# Questions for a Nanobody on a Nif11 Domain

What does the binder cover? Mostly a helical surface of the target, a Nif11 domain-containing protein, along with the loops beside it. This surface is mixed: acidic side chains stand close to exposed methionines, and a second helix adds glycine, leucine and arginine. A binder here has to handle both charge and grease.

The binder is a nanobody, a single antibody domain that makes contact through three loops (CDR1, CDR2 and CDR3) and part of its framework. Every structure here, and every verdict on binding, is a computer prediction and not a laboratory measurement.

Target sequence: MITRDTLASQLRDYLQRRITRAALVDWAEHAMMDEEFDNQDFETIREITGRLGLADVREFGLTWEDFEGYLSRLGYRAKVDVVQAS

Starting nanobody: QVQLVESGGGLVQTGDSLRLSCAASGRTLSIFREGWFRQAPGKERELVAAIYVFTGAAYYADFAKGRFTISRDNAKNMLYLRMSSLKPEDTAVYYCAARVFRPSGGSREKTDYWGQGTQVTVSS

Residues are numbered sequentially along each chain. On the target, Asp26, Glu29, Met32, Met33 and Asp34 lie on one stretch of helix, and Arg46, Glu47, Gly50, Arg51 and Leu54 on another. The loop from Asp56 to Phe60 borders them. In the starting model, the binder's CDR1 and CDR3 bring positive charge to the acids, CDR2 lies over the second helix, and framework residues Glu44 and Leu47 meet the loop.

Each round makes one swap in the working design, which is the best version so far.

## Round 1: Arg33→Thr

Say what Arg33→Thr, a swap in the binder's CDR1, does to the interaction with the target.

Result: It is predicted to loosen the interaction by a large margin, so the working design keeps Arg33. That arginine forms a salt bridge with the target's Glu29, hydrogen-bonds to the backbone of Gly53 and packs against Leu54. Thr33 makes no lasting contact with the target. The likely reason is that threonine is short and uncharged, so it cannot replace the pairing with Glu29.

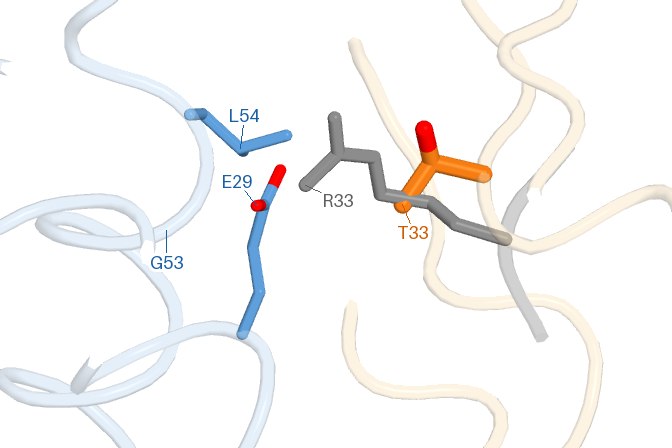
Arg33→Thr in close-up, with the old side chain in gray, the new one in orange, and the target's Glu29, Gly53 and Leu54 in blue. Here and below, any dashes link polar atoms that lie close in one sampled model; a bond that most other predictions lack is treated as absent in the text.

## Round 2: Tyr52→Gly

Evaluate Tyr52→Gly, in the binder's CDR2: better binder, worse binder, or equivalent?

Result: Worse binder, by a wide predicted margin, and Tyr52 stays. In the working design this tyrosine packs on the target's Met32 and Gly50 and hydrogen-bonds to the backbone of Gly50. With glycine, the model no longer settles on a trustworthy placement, so there are no new contacts to interpret. Glycine has no side chain to pack with, and that loss probably weighs heavily.

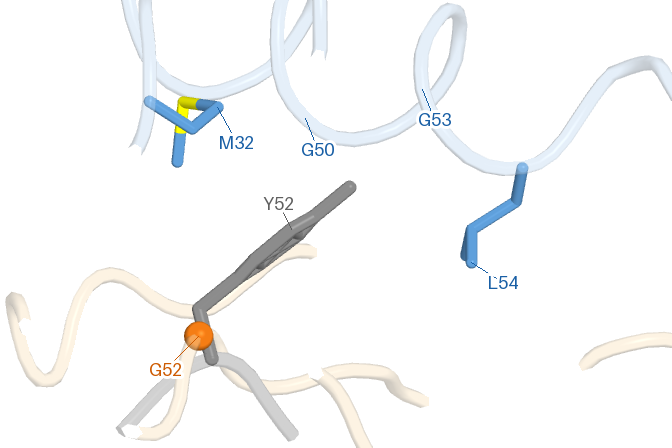
Tyr52→Gly in close-up, with the target's Met32, Gly50, Gly53 and Leu54.

## Round 3: Tyr59→Asp

How would you characterise the impact of Tyr59→Asp, near the end of the binder's CDR2, on the bound state?

Result: The bound state is predicted to be strongly destabilised, and the swap is dropped. Tyr59 packs across the target's Gly50, Arg51 and Leu54 and hydrogen-bonds to the backbone of Glu47. The aspartate version gives no reliable pose, so its own contacts are unknown. A plausible reading is that a small, charged side chain cannot stand in for a broad aromatic ring on this helix.

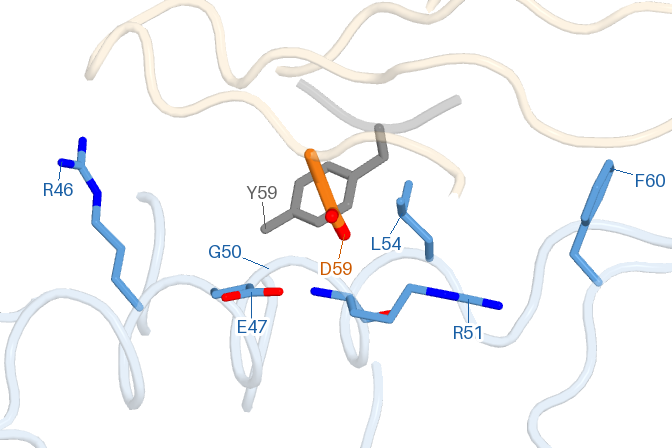
Tyr59→Asp in close-up, with the target's Arg46, Glu47, Gly50, Arg51, Leu54 and Phe60.

## Round 4: Arg33→Tyr

For my report I need a short answer, if you would be so kind: what is the expected effect on binding of Arg33→Tyr, at the CDR1 position seen in round 1?

Result: It is expected to diminish binding greatly, so Arg33 remains. Tyr33 still packs on the target's Leu54, but the salt bridge with Glu29 and the hydrogen bond to Gly53 are gone. Elsewhere, the binder's Lys110 gains a salt bridge with the target's Asp56, while Leu47 and Ala61 lose packing. Tyrosine has size but no positive charge, which suggests that bulk alone is not enough here.

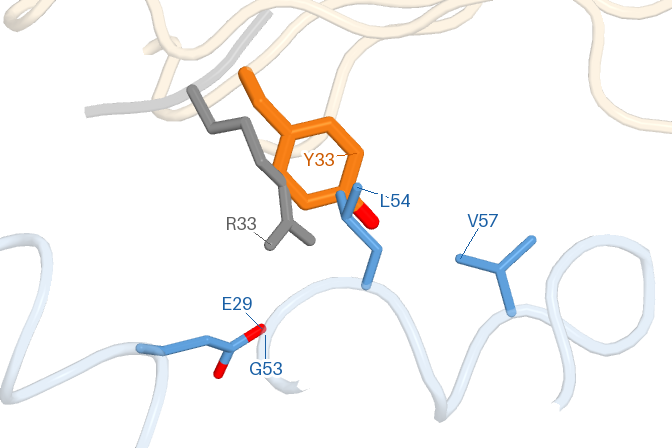
Arg33→Tyr in close-up, with the target's Glu29, Gly53, Leu54 and Val57.

## Round 5: Phe32→His

Say what Phe32→His, next door in the binder's CDR1, does to the interaction with the target.

Result: It is predicted to loosen the interaction, and the working design is unchanged. Phe32 packs on the target's Glu29. His32 leaves that residue and packs on Met32 and Met33 instead, while the binder's Leu47 gains a hydrogen bond, through its own backbone, to Glu59. The new contacts look respectable, so they don't fully explain the decline. Histidine's polarity may suit the two greasy methionines poorly.

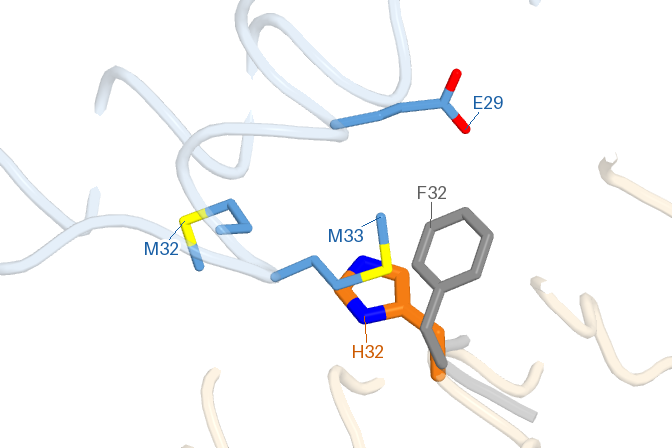
Phe32→His in close-up, with the target's Glu29, Met32 and Met33.

## Round 6: Ala57→Tyr

Evaluate Ala57→Tyr, in the binder's CDR2: better binder, worse binder, or equivalent?

Result: Worse binder, according to the prediction, so Ala57 stays for now. The alanine only grazes the target's Met32. Tyr57 packs on Met32, Arg46 and Glu47, and the neighbouring binder residue Phe54 gains packing on Met33. By contacts alone this should look like progress, so the contacts don't explain the result. It is a reminder that more touching need not mean tighter predicted binding.

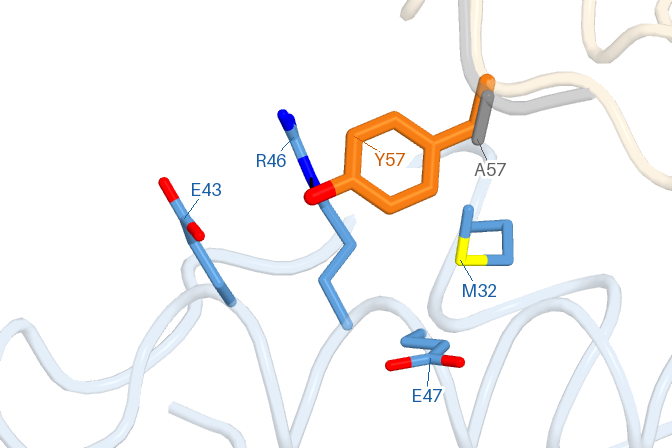
Ala57→Tyr in close-up, with the target's Met32, Glu43, Arg46 and Glu47.

## Round 7: Tyr59→Glu

How would you characterise the impact of Tyr59→Glu, back at the CDR2 position of round 3, on the bound state?

Result: The bound state is predicted to be destabilised, and Tyr59 is kept. Here the model does give a readable pose. Glu59 of the binder still packs on the target's Gly50, Arg51 and Leu54, and it adds a salt bridge with Arg51, but the hydrogen bond to the backbone of Glu47 disappears. The new charge pair evidently does not make up for the loss of the tyrosine, perhaps because the aromatic ring is what fits this surface.

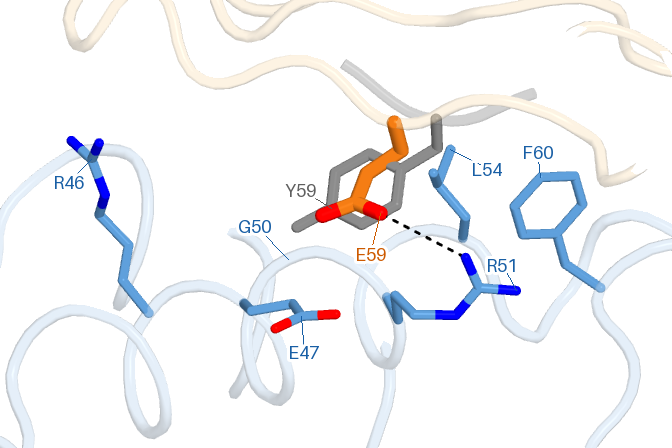
Tyr59→Glu in close-up, with the target's Arg46, Glu47, Gly50, Arg51, Leu54 and Phe60.

## Round 8: Arg99→Ala

For my report I need a short answer, if you would be so kind: what is the expected effect of Arg99→Ala, in the binder's CDR3, on binding?

Result: It is expected to diminish binding, so Arg99 stays. This arginine forms a salt bridge with the target's Glu29, whereas Ala99 makes no steady contact. The binder's Lys110 also loses its salt bridge with Asp26, although Phe101 gains packing on His30. The simplest inference is that an acidic patch rewards positive charge, and alanine takes some away.

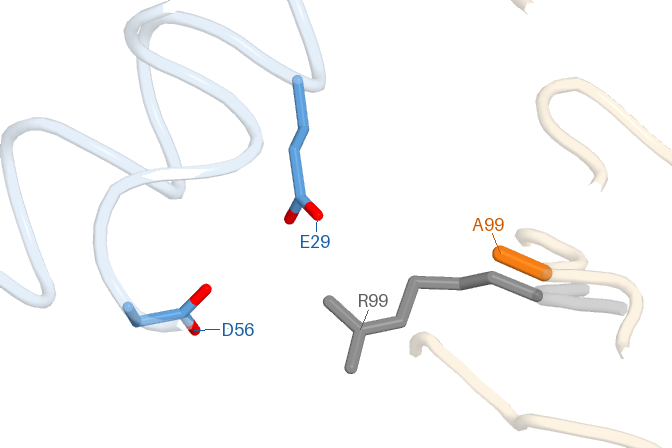
Arg99→Ala in close-up, with the target's Glu29 and Asp56.

## Round 9: Tyr59→Lys

Say what Tyr59→Lys, a basic choice at the same CDR2 position, does to the interaction with the target.

Result: It is predicted to loosen the interaction severely, and the working design keeps its tyrosine. As with aspartate, the model finds no dependable pose, so the fate of the packing on the target's Gly50, Arg51 and Leu54 can't be read. Lysine is long but not aromatic, and its positive charge would sit in a region that includes the target's Arg51. Either feature could contribute.

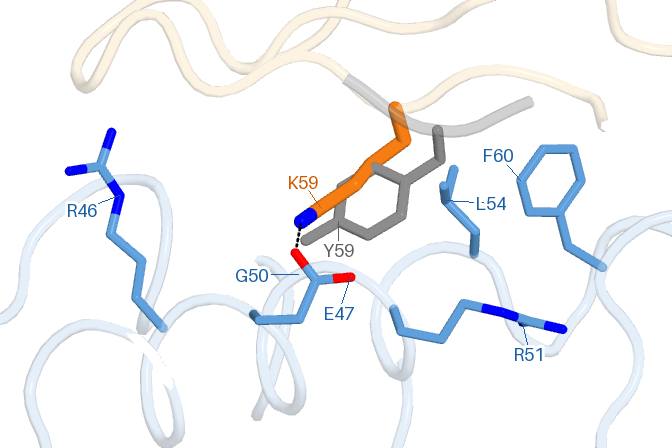
Tyr59→Lys in close-up, with the target's Arg46, Glu47, Gly50, Arg51, Leu54 and Phe60.

## Round 10: Phe32→Leu

Evaluate Phe32→Leu, at the CDR1 position of round 5: better binder, worse binder, or equivalent?

Result: Better binder, by prediction, and Leu32 joins the working design. Phe32 packs only on the target's Glu29, while Leu32 packs on Glu29, Met32 and Met33 together. Around it, the binder's Phe54 gains packing on Met33 and Phe101 on His30, though Arg108 loses its packing on Met33. Histidine also reaches both methionines and fares worse, so a nonpolar side chain seems to matter as well as reach.

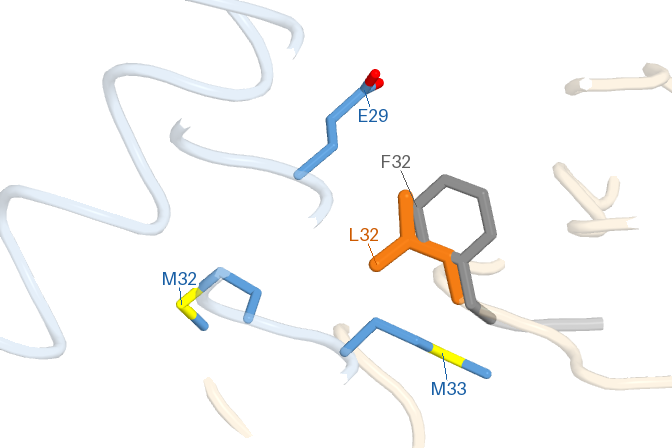
Phe32→Leu in close-up, with the target's Glu29, Met32 and Met33.

## Round 11: Tyr52→Val

How would you characterise the impact of Tyr52→Val, in the binder's CDR2, on the bound state?

Result: The bound state is predicted to be destabilised, so Tyr52 stays alongside the new Leu32. Val52 packs on the target's Gly50 and Leu54 but loses Met32 and the hydrogen bond to the backbone of Gly50. The disturbance spreads: the binder's Arg33 trades its salt bridge with Glu29 for one with Asp56, and Leu32 lets go of Met32. Valine is greasy but small and cannot hydrogen-bond through its side chain, which probably leaves it short of tyrosine's role.

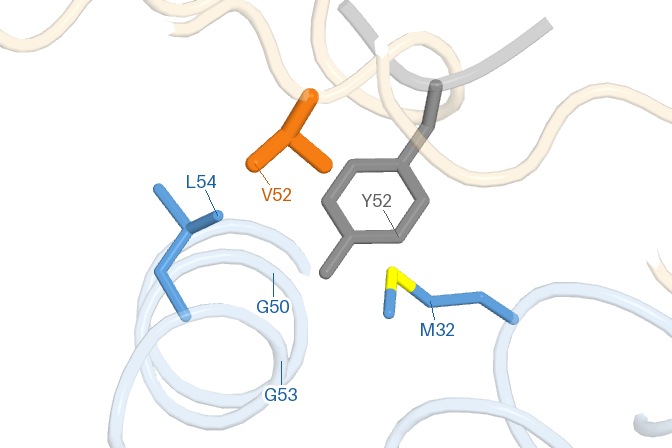
Tyr52→Val in close-up, with the target's Met32, Gly50, Gly53 and Leu54.

## Round 12: Ala57→Leu

For my report I need a short answer, if you would be so kind: what is the expected effect of Ala57→Leu, at the CDR2 position of round 6, on binding?

Result: It is expected to enhance binding, and Leu57 is carried forward. The alanine scarcely meets the target, while Leu57 packs on Arg46. The binder's Phe101 loses its packing on Met33 in exchange. A medium-sized nonpolar side chain may suit this spot better than the larger tyrosine, but Tyr57 makes the wider set of contacts, so the contacts alone don't settle why leucine does better.

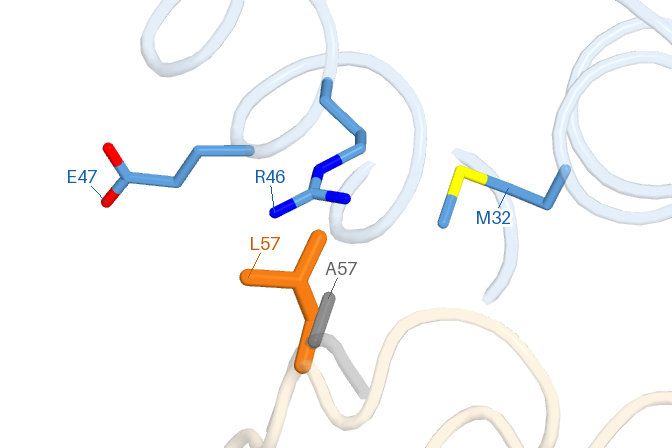
Ala57→Leu in close-up, with the target's Met32, Arg46 and Glu47.

## Round 13: Phe54→Arg

Say what Phe54→Arg, at the tip of the binder's CDR2, does to the interaction with the target.

Result: It is predicted to tighten the interaction, and Arg54 enters the working design. Phe54 packs on the target's Met33. Arg54 keeps that packing and adds hydrogen bonds to the backbone of Ala31, Met32, Met33 and Glu35, while the binder's Phe101 regains its contact with Met33. Arginine is long and polar, so it can plausibly pack and hydrogen-bond at once, which phenylalanine's side chain cannot.

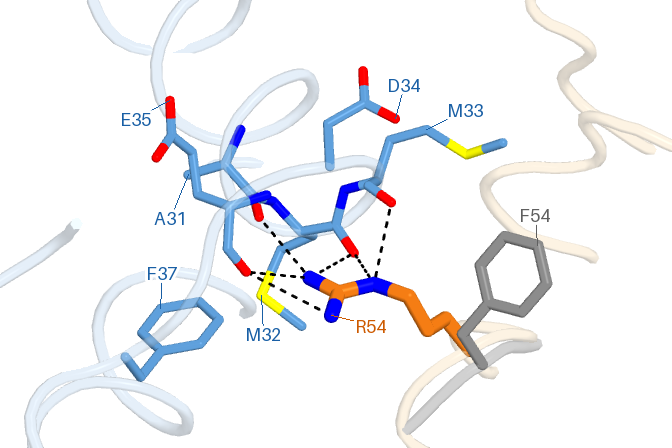
Phe54→Arg in close-up, with the target's Ala31, Met32, Met33, Asp34, Glu35 and Phe37.

## Round 14: Arg108→Asn

Evaluate Arg108→Asn, in the binder's CDR3: better binder, worse binder, or equivalent?

Result: Equivalent, as far as the prediction can tell, so the working design keeps Arg108. The arginine holds a salt bridge with the target's Asp34. Asn108 gives that up and packs on Asp26 instead. Since a neutral side chain does about as well, this particular salt bridge probably adds little overall.

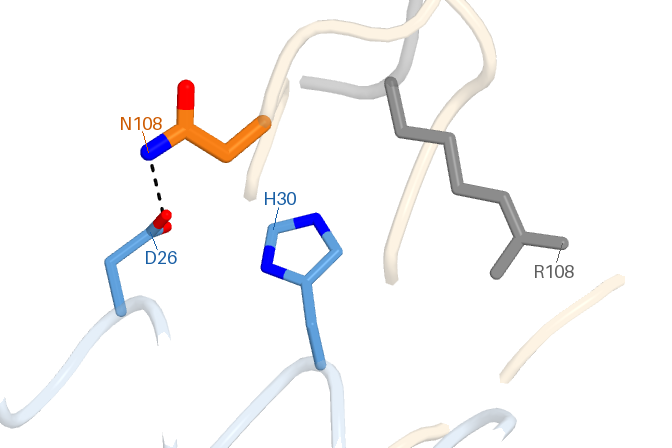
Arg108→Asn in close-up, with the old binder laid onto the new pose and the target's Asp26 and His30 shown.

## Round 15: Tyr59→Phe

How would you characterise the impact of Tyr59→Phe, in the binder's CDR2, on the bound state?

Result: The bound state is predicted to be essentially unaltered, and Tyr59 is retained. In the current model the tyrosine hydrogen-bonds to the backbone of the target's Glu47 and Arg51. Phe59 loses both bonds but still packs on Gly50, Arg51 and Leu54, and adds Glu47. Set beside the losses with aspartate, glutamate and lysine, this suggests that the aromatic ring matters more here than the hydroxyl.

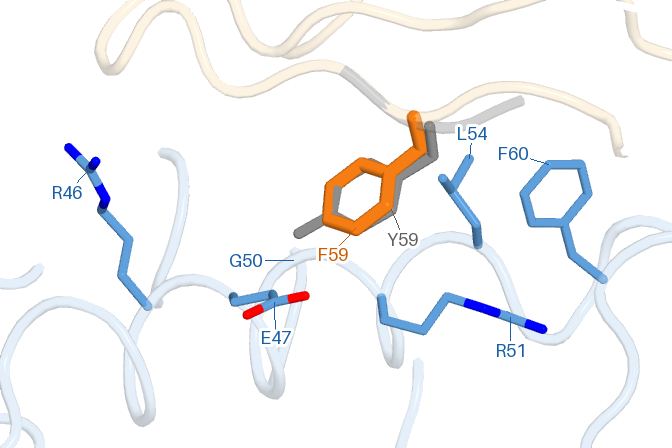
Tyr59→Phe in close-up, with the target's Arg46, Glu47, Gly50, Arg51, Leu54 and Phe60.

## Round 16: Ala50→Val

For my report I need a short answer, if you would be so kind: what is the expected effect of Ala50→Val, at the start of the binder's CDR2, on binding?

Result: It is expected to have no real effect, so Ala50 stays. Both side chains pack on the target's Leu54. Nearby, the binder's Tyr59 gains packing on Phe60 while Glu46 loses its packing on Glu59. Valine is only slightly larger and equally nonpolar, which fits the small change.

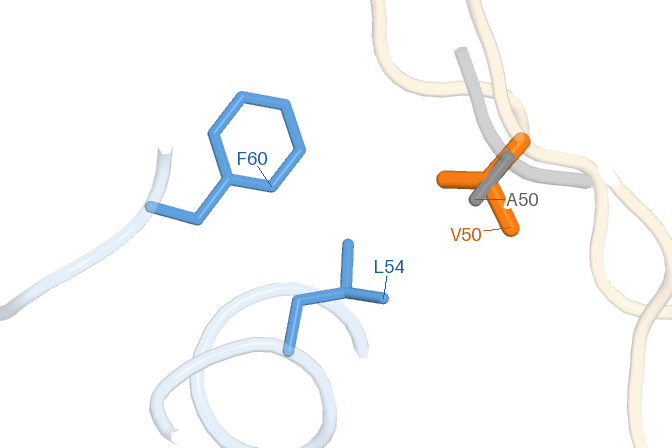
Ala50→Val in close-up, with the target's Leu54 and Phe60.

## Round 17: Thr55→Gln

Say what Thr55→Gln, beside Arg54 in the binder's CDR2, does to the interaction with the target.

Result: Nothing notable is predicted; the interaction holds, and Thr55 remains. Gln55 keeps the packing on the target's Met32 and Arg46 and adds a hydrogen bond to the backbone of Met32. Meanwhile the binder's Arg54 loses its hydrogen bonds to the backbone of Ala31 and Met32 and picks up a salt bridge with Glu36. The gains and losses may simply cancel.

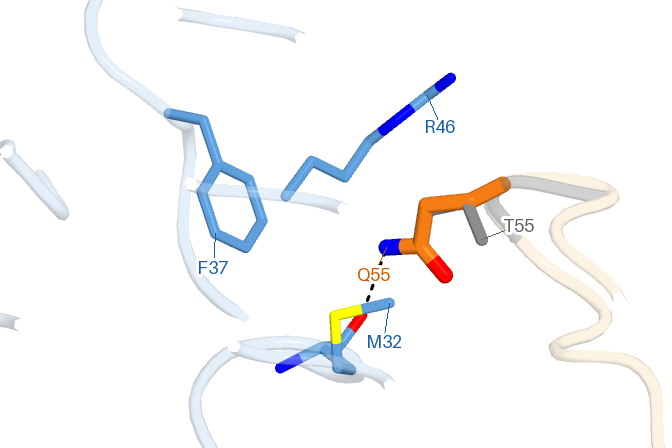
Thr55→Gln in close-up, with the target's Met32, Phe37 and Arg46.

## Round 18: Phe101→Trp

Evaluate Phe101→Trp, in the binder's CDR3: better binder, worse binder, or equivalent?

Result: Equivalent, by prediction, and Phe101 is kept. Phe101 packs on the target's Glu29, His30 and Met33. Trp101 holds on to His30 and Met33 but exchanges Glu29 for Asp34, and the binder's Leu47 loses its backbone hydrogen bond to Glu59. Both side chains are large and aromatic, so a similar result is unsurprising.

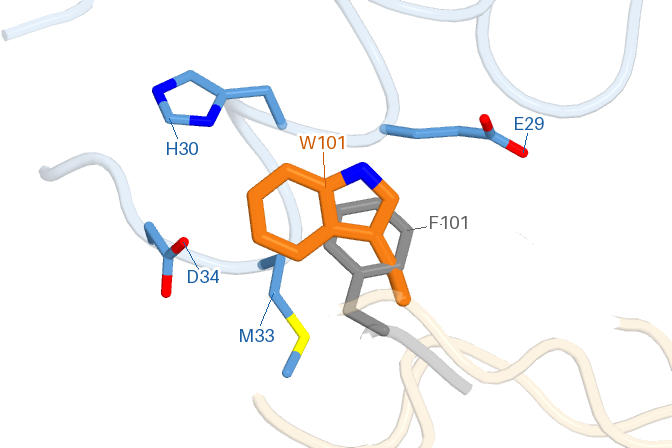
Phe101→Trp in close-up, with the target's Glu29, His30, Met33 and Asp34.

## Round 19: Lys110→Arg

How would you characterise the impact of Lys110→Arg, late in the binder's CDR3, on the bound state?

Result: The bound state is predicted to be about as stable as before, so Lys110 stays. The lysine forms salt bridges with the target's Asp26 and Glu29. Arg110 keeps Glu29, packs on it too, and swaps Asp26 for Asp56. The positive charge is preserved and still finds acidic partners, which probably explains the even result.

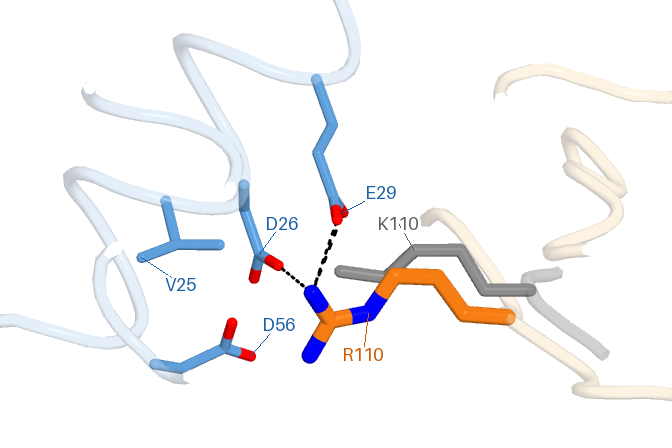
Lys110→Arg in close-up, with the target's Val25, Asp26, Glu29 and Asp56.

## Which design comes out best?

The best design is the one reached in round 13. It carries Phe32→Leu, Ala57→Leu and Phe54→Arg together, and it is predicted to bind far better than the starting nanobody.

Final nanobody: QVQLVESGGGLVQTGDSLRLSCAASGRTLSILREGWFRQAPGKERELVAAIYVRTGLAYYADFAKGRFTISRDNAKNMLYLRMSSLKPEDTAVYYCAARVFRPSGGSREKTDYWGQGTQVTVSS

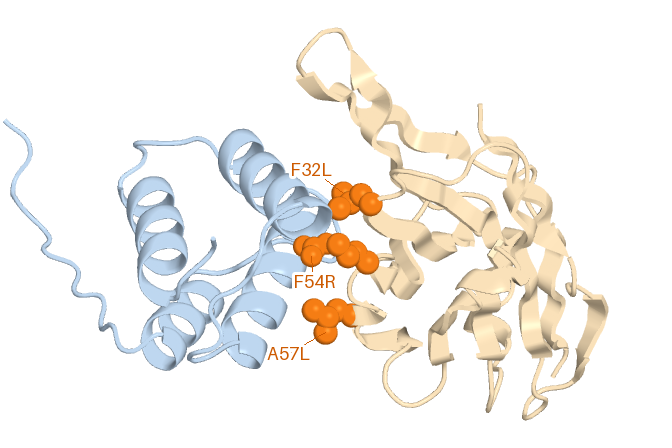
The whole final complex, with the target in pale blue, the binder in pale orange, and the side chains that differ from the start as orange spheres.

## What does this target want from a binder?

The predictions favor positive charge facing the acidic helix. The binder's Arg33 looks most critical: neither threonine nor tyrosine replaces it. Arg99 also matters, at least against alanine. At position 110, lysine and arginine serve equally well, though no uncharged residue is tried there. Not every charge counts alike, since Arg108 can become asparagine at little predicted cost.

Over the second helix, the predictions favor aromatic side chains in CDR2. Position 59 accepts tyrosine or phenylalanine but not aspartate, glutamate or lysine. Position 52 favors tyrosine over glycine or valine. In CDR3, position 101 takes phenylalanine or tryptophan.

Near the methionines, leucine is favored at position 32, over both phenylalanine and histidine. Leucine is also favored at position 57, where tyrosine touches more yet does worse. At position 54, a long side chain that packs and hydrogen-bonds to the target's backbone is favored over a purely greasy one. Positions 50 and 55 tolerate the modest swaps tried.

What should be avoided? Removing the charge at 33 or 99, losing the ring at 52 or 59, and judging a swap by how much it touches. The framework contacts from Glu44, Glu46, Leu47 and Ala61 are never tested by a swap, so their importance remains open, as does whether any of these designs binds in reality.